Mutating a nanobody against a Pam3 gp18 domain protein

The target is a cyanophage baseplate Pam3 plug gp18 domain-containing protein from Alcaligenaceae.

Target sequence: MRQIPLSLDPNQSLGVVLGGQNCKIRLAQRSTGLYLDLFVNDAPVVQSVLCRDRVKIVRGEHLGFVGELVFIDRFGRLDPDYSGLTGRFALVYIEAHEL

Starting nanobody, numbered sequentially along the chain: EVQLVESGGGLVQPGGSLTLSCAASGFISGTLATAWYRQAPGKKRELVAGIFFDGFKNYADSVKGRFTISRDNAKNSVYLQMNSLRAEDTAVYYCAAEDTNDLYNYDEYSYWGQGTLVTVSS

Structure prediction before any mutation:
Amino acid sequence: MRQIPLSLDPNQSLGVVLGGQNCKIRLAQRSTGLYLDLFVNDAPVVQSVLCRDRVKIVRGEHLGFVGELVFIDRFGRLDPDYSGLTGRFALVYIEAHEL
Amino acid sequence: EVQLVESGGGLVQPGGSLTLSCAASGFISGTLATAWYRQAPGKKRELVAGIFFDGFKNYADSVKGRFTISRDNAKNSVYLQMNSLRAEDTAVYYCAAEDTNDLYNYDEYSYWGQGTLVTVSS
Repeated sequence: MRQIPLSLDPNQSLGVVLGGQNCKIRLAQRSTGLYLDLFVNDAPVVQSVLCRDRVKIVRGEHLGFVGELVFIDRFGRLDPDYSGLTGRFALVYIEAHEL
Repeated sequence: EVQLVESGGGLVQPGGSLTLSCAASGFISGTLATAWYRQAPGKKRELVAGIFFDGFKNYADSVKGRFTISRDNAKNSVYLQMNSLRAEDTAVYYCAAEDTNDLYNYDEYSYWGQGTLVTVSS
């Protein structure tokens, strides 16, 4: 499994190769929490998912994504927000064989 | 199923040092974090130190600068080097591991060892 590097921006987009998959991840901070979009080969897999500490983001192989994404609070059990994305809150890719 | 076995506990004088070991057996692919907890008689179990899958480490303020957590992936083992030991460090020390299969569980850690006793006394 692997940490995906993020910035402290409340709105950000990044391209990343995960398990051989060409992914795009968008993060948007709203008043209700941090939300994630995932695209694989430019096709949407999940959109506007509320990120919660240790809660699986994709939750299904049938969605065209191999593996899983999850946010981890390294210091407790708080849900992620943009101000902690370079240290406290880690976005983790979990490979399918690690599930 | 993962099994955790602690070793290295014992009696040590104040200011002394001790190394605790936690050996994992079974399949450990998908371990997010391994940590040391301790529990003194009549007190709540408390986090001492943790090490994440990527090598990130955290420490309780009470042990920072005195204790060092480390991992040897080849031996499936996690270590706690305890230096400058004090009487308040006397406790049963537990190794714990969090697994990807138990994400959003009520506990942060899915597996616990049986514990090893550390006594710091003159």

Every structure and every change in binding described here comes from prediction, not measurement.

1. Q: What does tyrosine in place of Phe52, in the nanobody's CDR2 loop, do? A: Computed binding goes down, so the starting design remains the running best. Phe52 rests against target Arg74. Tyrosine keeps that contact, touches target Ile72 and hydrogen-bonds to target Arg54, while binder Asn101 reaches target Leu99. These added contacts do not explain the setback.

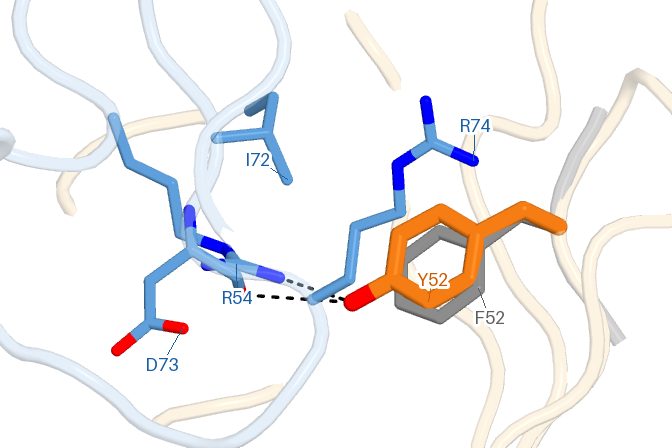
Tyrosine (orange) in place of binder Phe52 (gray), with target Arg54, Ile72, Asp73 and Arg74 in blue. Throughout, dashed lines are the polar contacts of just the one model drawn; the discussion ignores those that don't recur across predictions.

2. Q: How does the binder fare with tryptophan in place of its Glu98, in CDR3? A: Predicted affinity falls. The glutamate forms salt bridges with target Arg54 and Arg77. Tryptophan lies against target Arg54 and Ile72 but has no charge to pair with the arginines, which probably accounts for the drop. Binder Thr100 also parts from target Met1, and binder Leu103 from target Val70.

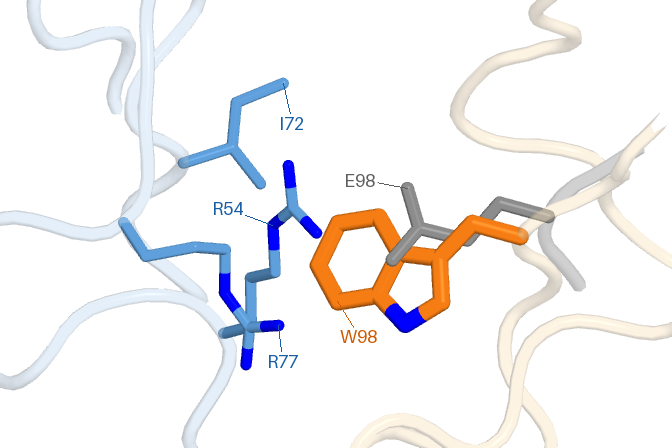
Tryptophan in place of binder Glu98, with target Arg54, Ile72 and Arg77.

3. Q: What happens when CDR3 has aspartate in place of Glu98, tryptophan in place of Leu103 and aspartate in place of Tyr104? A: Predicted binding is much weaker. Asp98 keeps the salt bridges but no longer packs against target Arg54. Trp103 meets target Arg54, Lys56 and Val70, as leucine does, and binder Tyr109 gains contact with target Arg77. Asp104 only grazes target Val55, where the tyrosine rests. Putting a charge beside that nonpolar side chain may be costly, but this round cannot separate the mutations.

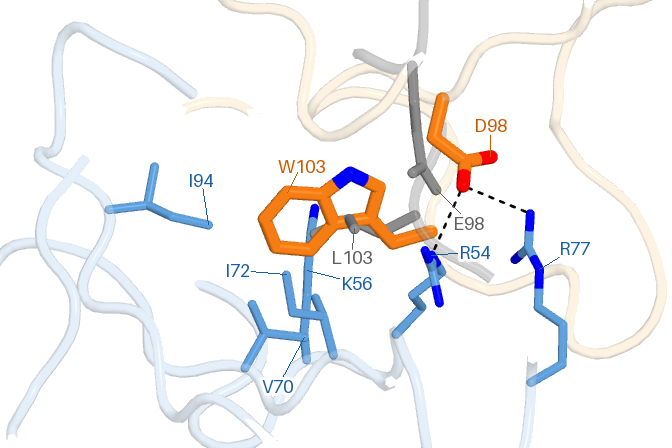
Tryptophan in place of binder Leu103 and aspartate in place of binder Glu98, with target residues including Arg54, Lys56, Val70 and Arg77.

4. Q: What comes of arginine in place of Asn105, in CDR3? A: Predicted affinity rises, and this design becomes the running best. Asparagine merely brushes target Arg77. The longer arginine forms a salt bridge with target Asp79, hydrogen-bonds to the backbone of target Asp53 and lies along target Arg52 and Val55. Binder Asn101 also reaches target Leu99. These gains appear to outweigh the like charge of Arg52 and the packing lost by binder Glu98, Leu103 and Tyr104 against target Arg54, Val70 and Val55, respectively.

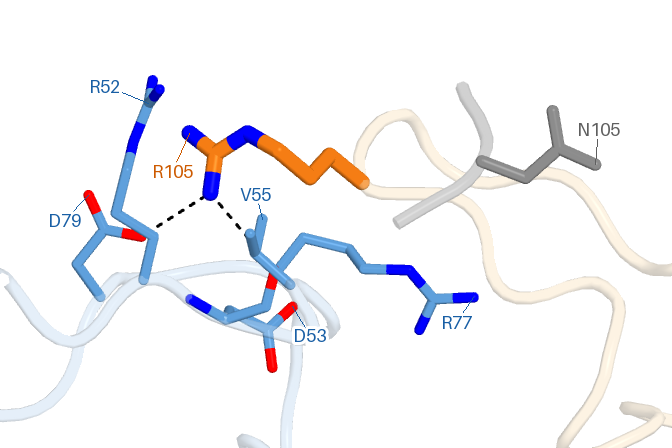
Arginine in place of binder Asn105, with the old binder laid onto the new pose beside target Arg52, Asp53, Val55, Arg77 and Asp79.

5. Q: What is the effect of serine in place of Asp99, in CDR3? A: It comes out behind the running best in the prediction. Neither residue holds a steady contact with the target. However, binder Arg105 loses its hold on target Arg52 and Asp53, and binder Asn101 leaves target Leu99, although binder Glu98 regains packing with target Arg54. Asp99 may help shape the loop for its neighbours.

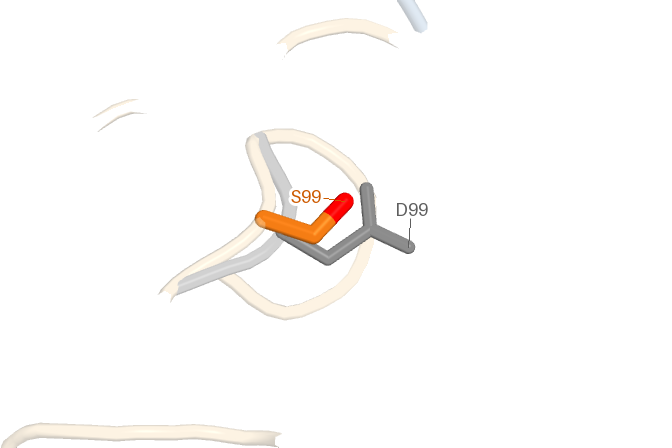
Serine in place of binder Asp99, with no target residue near enough to draw.

6. Q: How does tryptophan in place of Tyr109, in CDR3, compare? A: Computed binding goes down. Tyrosine skims target Arg77, while tryptophan finds no steady partner. Binder Glu98 and Leu103 gain packing with target Arg54 and Val70, but binder Arg105 loses its contacts with target Arg52, Asp53 and Val55. The larger ring may shift the loop at that arginine's expense.

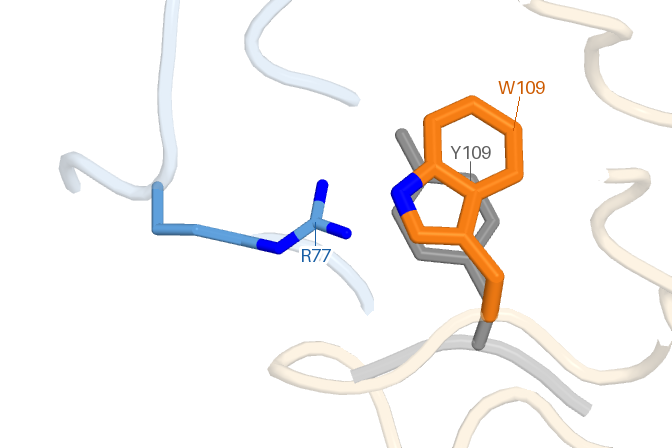
Tryptophan in place of binder Tyr109, with target Arg77.

7. Q: What about serine in place of Tyr104, in CDR3? A: Predicted affinity is about the same, and tyrosine stays. In the running best, this position hydrogen-bonds to target Arg77 through its backbone, which serine also does. The ring seems dispensable now that binder Arg105 covers target Val55. Renewed packing by binder Glu98 and Leu103 brings no clear benefit.

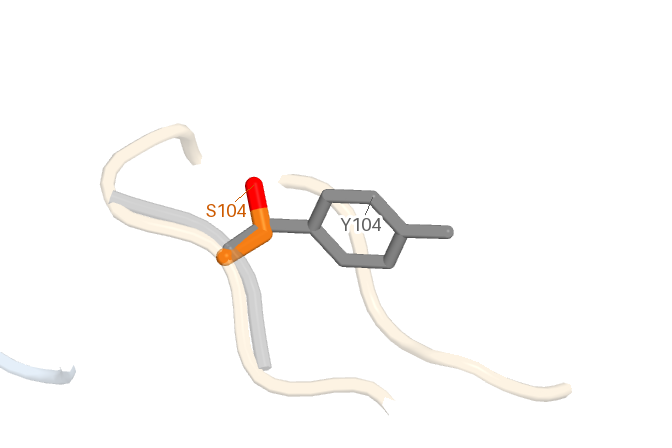
Serine in place of binder Tyr104, with no target residue close enough to show.

8. Q: What follows from arginine in place of Asn101, valine in place of Asp107 and histidine in place of Ser110, all in CDR3? A: Predicted binding is weaker. Arg101 still touches target Leu99 but lacks asparagine's hydrogen bond to target Lys56, a poor partner for another positive charge. Val107 gains a backbone hydrogen bond to target Arg77, and position 110 has no steady contact either way. Binder Leu103 reaches target Val70, while binder Arg105 loses its bond to target Asp53. No single mutation can be blamed from this round.

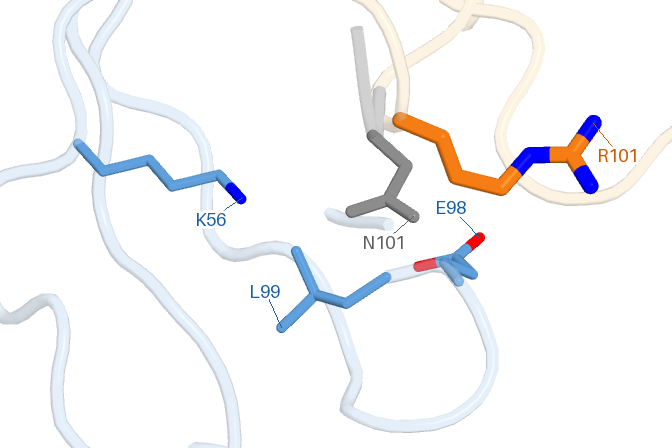
Arginine in place of binder Asn101, with target Lys56, Glu98 and Leu99.

9. Q: What follows from arginine in place of Asn58 in CDR2, with valine in place of Thr100 and aspartate in place of Glu108 in CDR3? A: Computed binding goes up, and all three mutations join the running best. Like asparagine, Arg58 lies against target Phe75 and hydrogen-bonds to the backbone of target Arg74, but it also bonds to the Phe75 backbone. Val100 keeps the nonpolar contact with target Met1 and Ile94. It gives up threonine's hydrogen bond to the backbone of target Glu98, which binder Asn101 now engages. Asp108 preserves its backbone bond to target Arg77, and binder Leu103 gains packing with target Arg54. The credit belongs to the set as a whole.

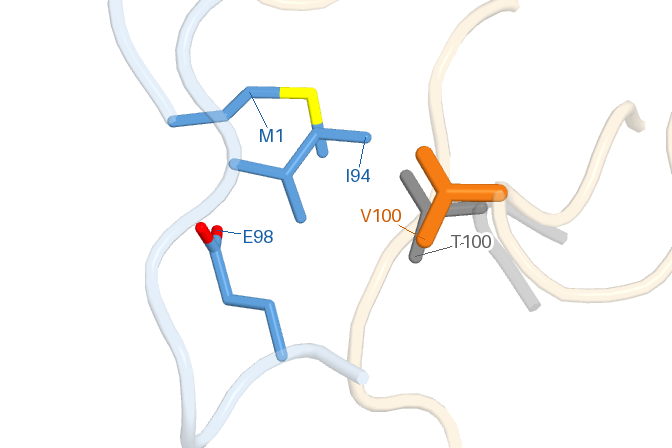
Valine in place of binder Thr100, with target Met1, Ile94 and Glu98.

10. Q: What does isoleucine in place of Thr31, in CDR1, do? A: It comes out roughly level in the prediction and is not kept. Both residues only graze target Met1, so the extra nonpolar surface apparently finds little to cover.

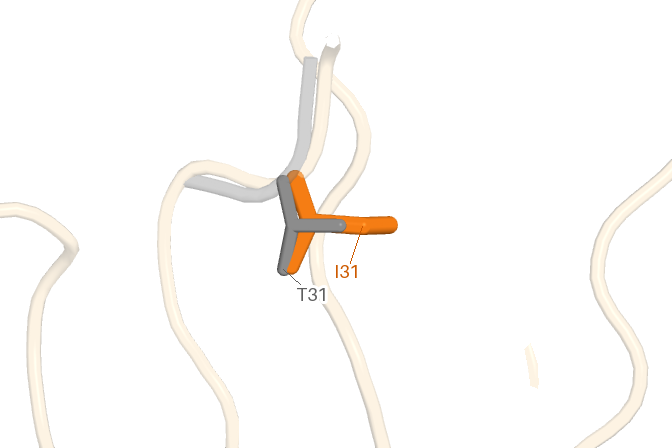
Isoleucine in place of binder Thr31, with no target residue within drawing range.

11. Q: How does the binder fare with methionine in place of Arg58 in CDR2, plus lysine in place of Leu103 and serine in place of Arg105 in CDR3? A: Predicted affinity falls sharply. Met58 still touches target Phe75 but cannot donate arginine's hydrogen bonds to the target backbone. Lys103 loses leucine's contact with target Arg54, perhaps through charge repulsion. Ser105 just brushes target Arg77, giving up target Arg52, Asp53, Val55 and Asp79. The backbone bonds from binder Tyr104 and Asp108 to target Arg77 also vanish. Several of these losses probably contribute.

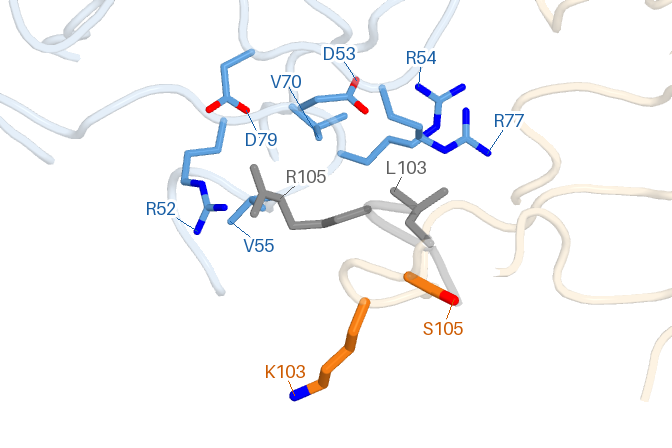
Serine in place of binder Arg105 and lysine in place of binder Leu103, with target residues including Arg52, Asp53, Arg54, Val55 and Asp79.

12. Q: What is the effect of methionine in place of Val100, in CDR3? A: The design comes out behind in the prediction. Both side chains sit against target Met1 and Ile94, but with methionine, binder Asn101 loses its hydrogen bond to the backbone of target Glu98. A compact side chain may fit here better than a long, flexible one.

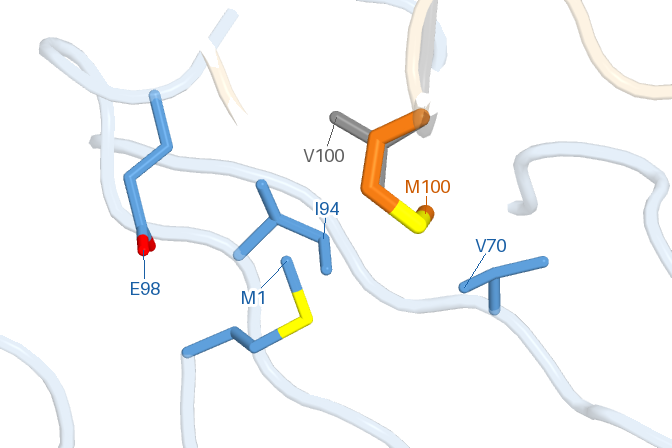
Methionine in place of binder Val100, with target Met1, Val70, Ile94 and Glu98.

13. Q: What comes of serine in place of Gly30, in CDR1? A: Computed binding is essentially unchanged, and glycine stays. Either residue makes only glancing contact with target Met1 and Glu98, which suggests a position at the rim of the interface.

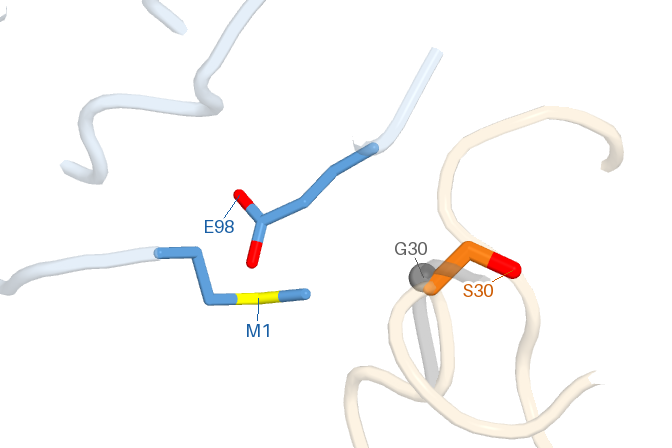
Serine in place of binder Gly30, with target Met1 and Glu98.

14. Q: What about valine in place of Asp107, in CDR3, on its own? A: Predicted binding is weaker. Aspartate hardly meets target Arg77, whereas valine hydrogen-bonds to it through the backbone. Yet binder Tyr104 and Tyr106 lose their own backbone bonds to that arginine, and binder Asn101 loses its bond to target Lys56. Valine seems to unsettle the loop, and may have contributed to the result of round 8.

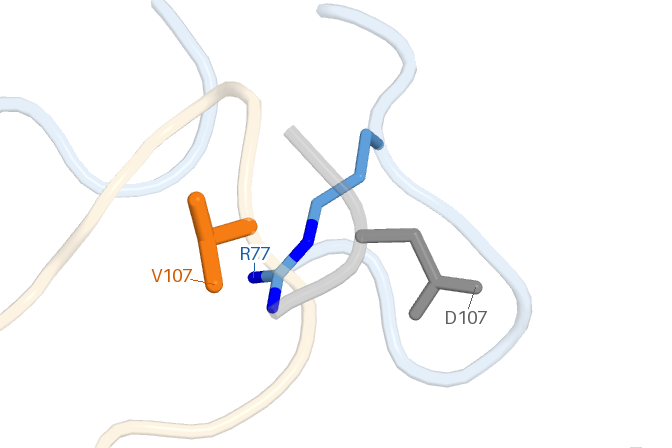
Valine in place of binder Asp107, with target Arg77.

15. Q: What happens with isoleucine in place of Phe53 in CDR2, plus tryptophan in place of Leu103 and isoleucine in place of Arg105 in CDR3? A: Computed binding goes down steeply. The Phe53 ring spans target Met1, Arg2, Gln3 and Val92, while isoleucine reaches only Met1. Ile105 skims target Arg77 and forfeits arginine's contacts, including the salt bridge to target Asp79. Binder Asn101 loses target Glu98 and Leu99, and binder Asp108 loses its bond to target Arg77. Trp103 adds a hydrogen bond to the backbone of target Arg54 and contact with target Val70, apparently too little to compensate. Each mutation's share is unknown.

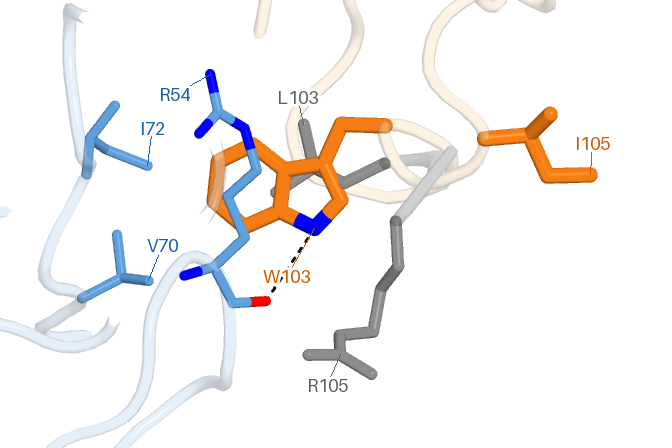
Isoleucine in place of binder Arg105 and tryptophan in place of binder Leu103, with the old binder laid onto the new pose beside target Arg54, Val70 and Ile72.

16. Q: How does the binder fare with asparagine in place of Ser29 in CDR1, tyrosine in place of Phe56 in CDR2 and glutamate in place of Asp107 in CDR3? A: Predicted affinity holds about steady, and the running best stands. Where serine only grazes the target, Asn29 hydrogen-bonds to the backbone of target His97 and rests on target Glu98. Tyr56 keeps the ring's contact with target Arg74 and Phe75, and Glu107, like aspartate, just brushes target Arg77. The new contacts may be worth little, or the mutations may offset one another.

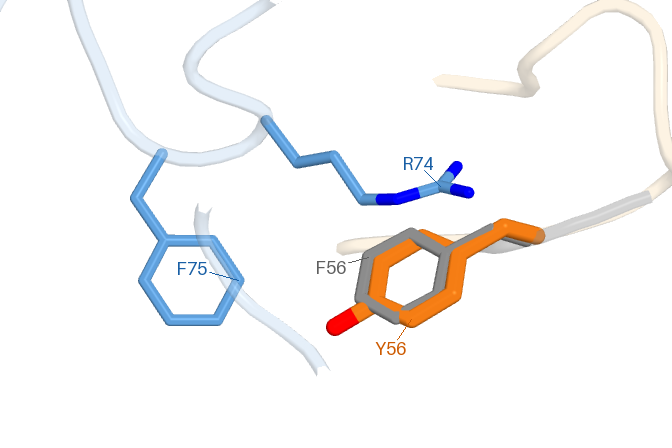
Tyrosine in place of binder Phe56, with target Arg74 and Phe75.

The best design overall comes from round 9. It carries Arg58, Val100, Arg105 and Asp108, its predicted binding is much stronger than that of the starting nanobody, and its interface is modelled with confidence.

Final sequence: EVQLVESGGGLVQPGGSLTLSCAASGFISGTLATAWYRQAPGKKRELVAGIFFDGFKRYADSVKGRFTISRDNAKNSVYLQMNSLRAEDTAVYYCAAEDVNDLYRYDDYSYWGQGTLVTVSS

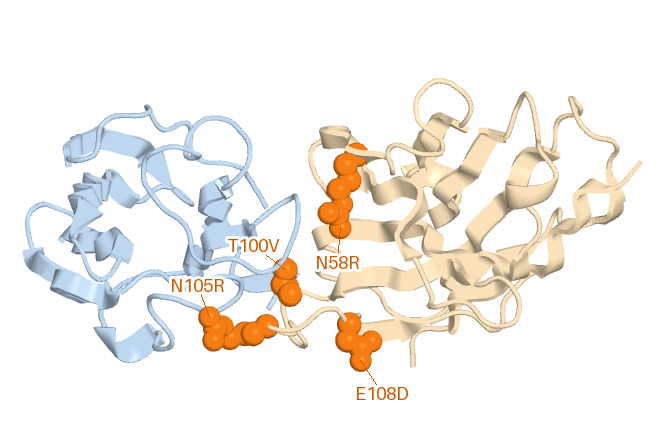
The whole final complex, with the target pale blue, the binder pale orange and the side chains that differ from the start as orange spheres.

Against this arginine-rich site, the predictions favor a CDR2 that combines rings with charges. Binder Phe52 and Phe56 lie against target Arg74, binder Asp54 pairs with its charge, and binder Phe53 covers the target's N-terminus and Val92. Binder Arg58 bonds to the backbone of target Arg74 and Phe75. In CDR1, Leu32 meets target Ile72, though it and Asp54 are untested by mutation.

In CDR3, the clearest single gain is arginine at 105, long and positive enough to pair with target Asp79. The predictions also favor glutamate at binder position 98 for target Arg54 and Arg77, and a compact residue such as valine at 100 for target Met1 and Ile94. The best design keeps its polar Asn101 and nonpolar Leu103, while its backbone at 104, 106 and 108 holds target Arg77.

The predictions argue against tyrosine at binder position 52, tryptophan at 98 and methionine at 100. They also disfavor serine at 99, valine at 107 and tryptophan at 109, positions with little or no side-chain contact that seem to affect how CDR3 sits. A new contact is best judged alongside what the rest of the loop loses.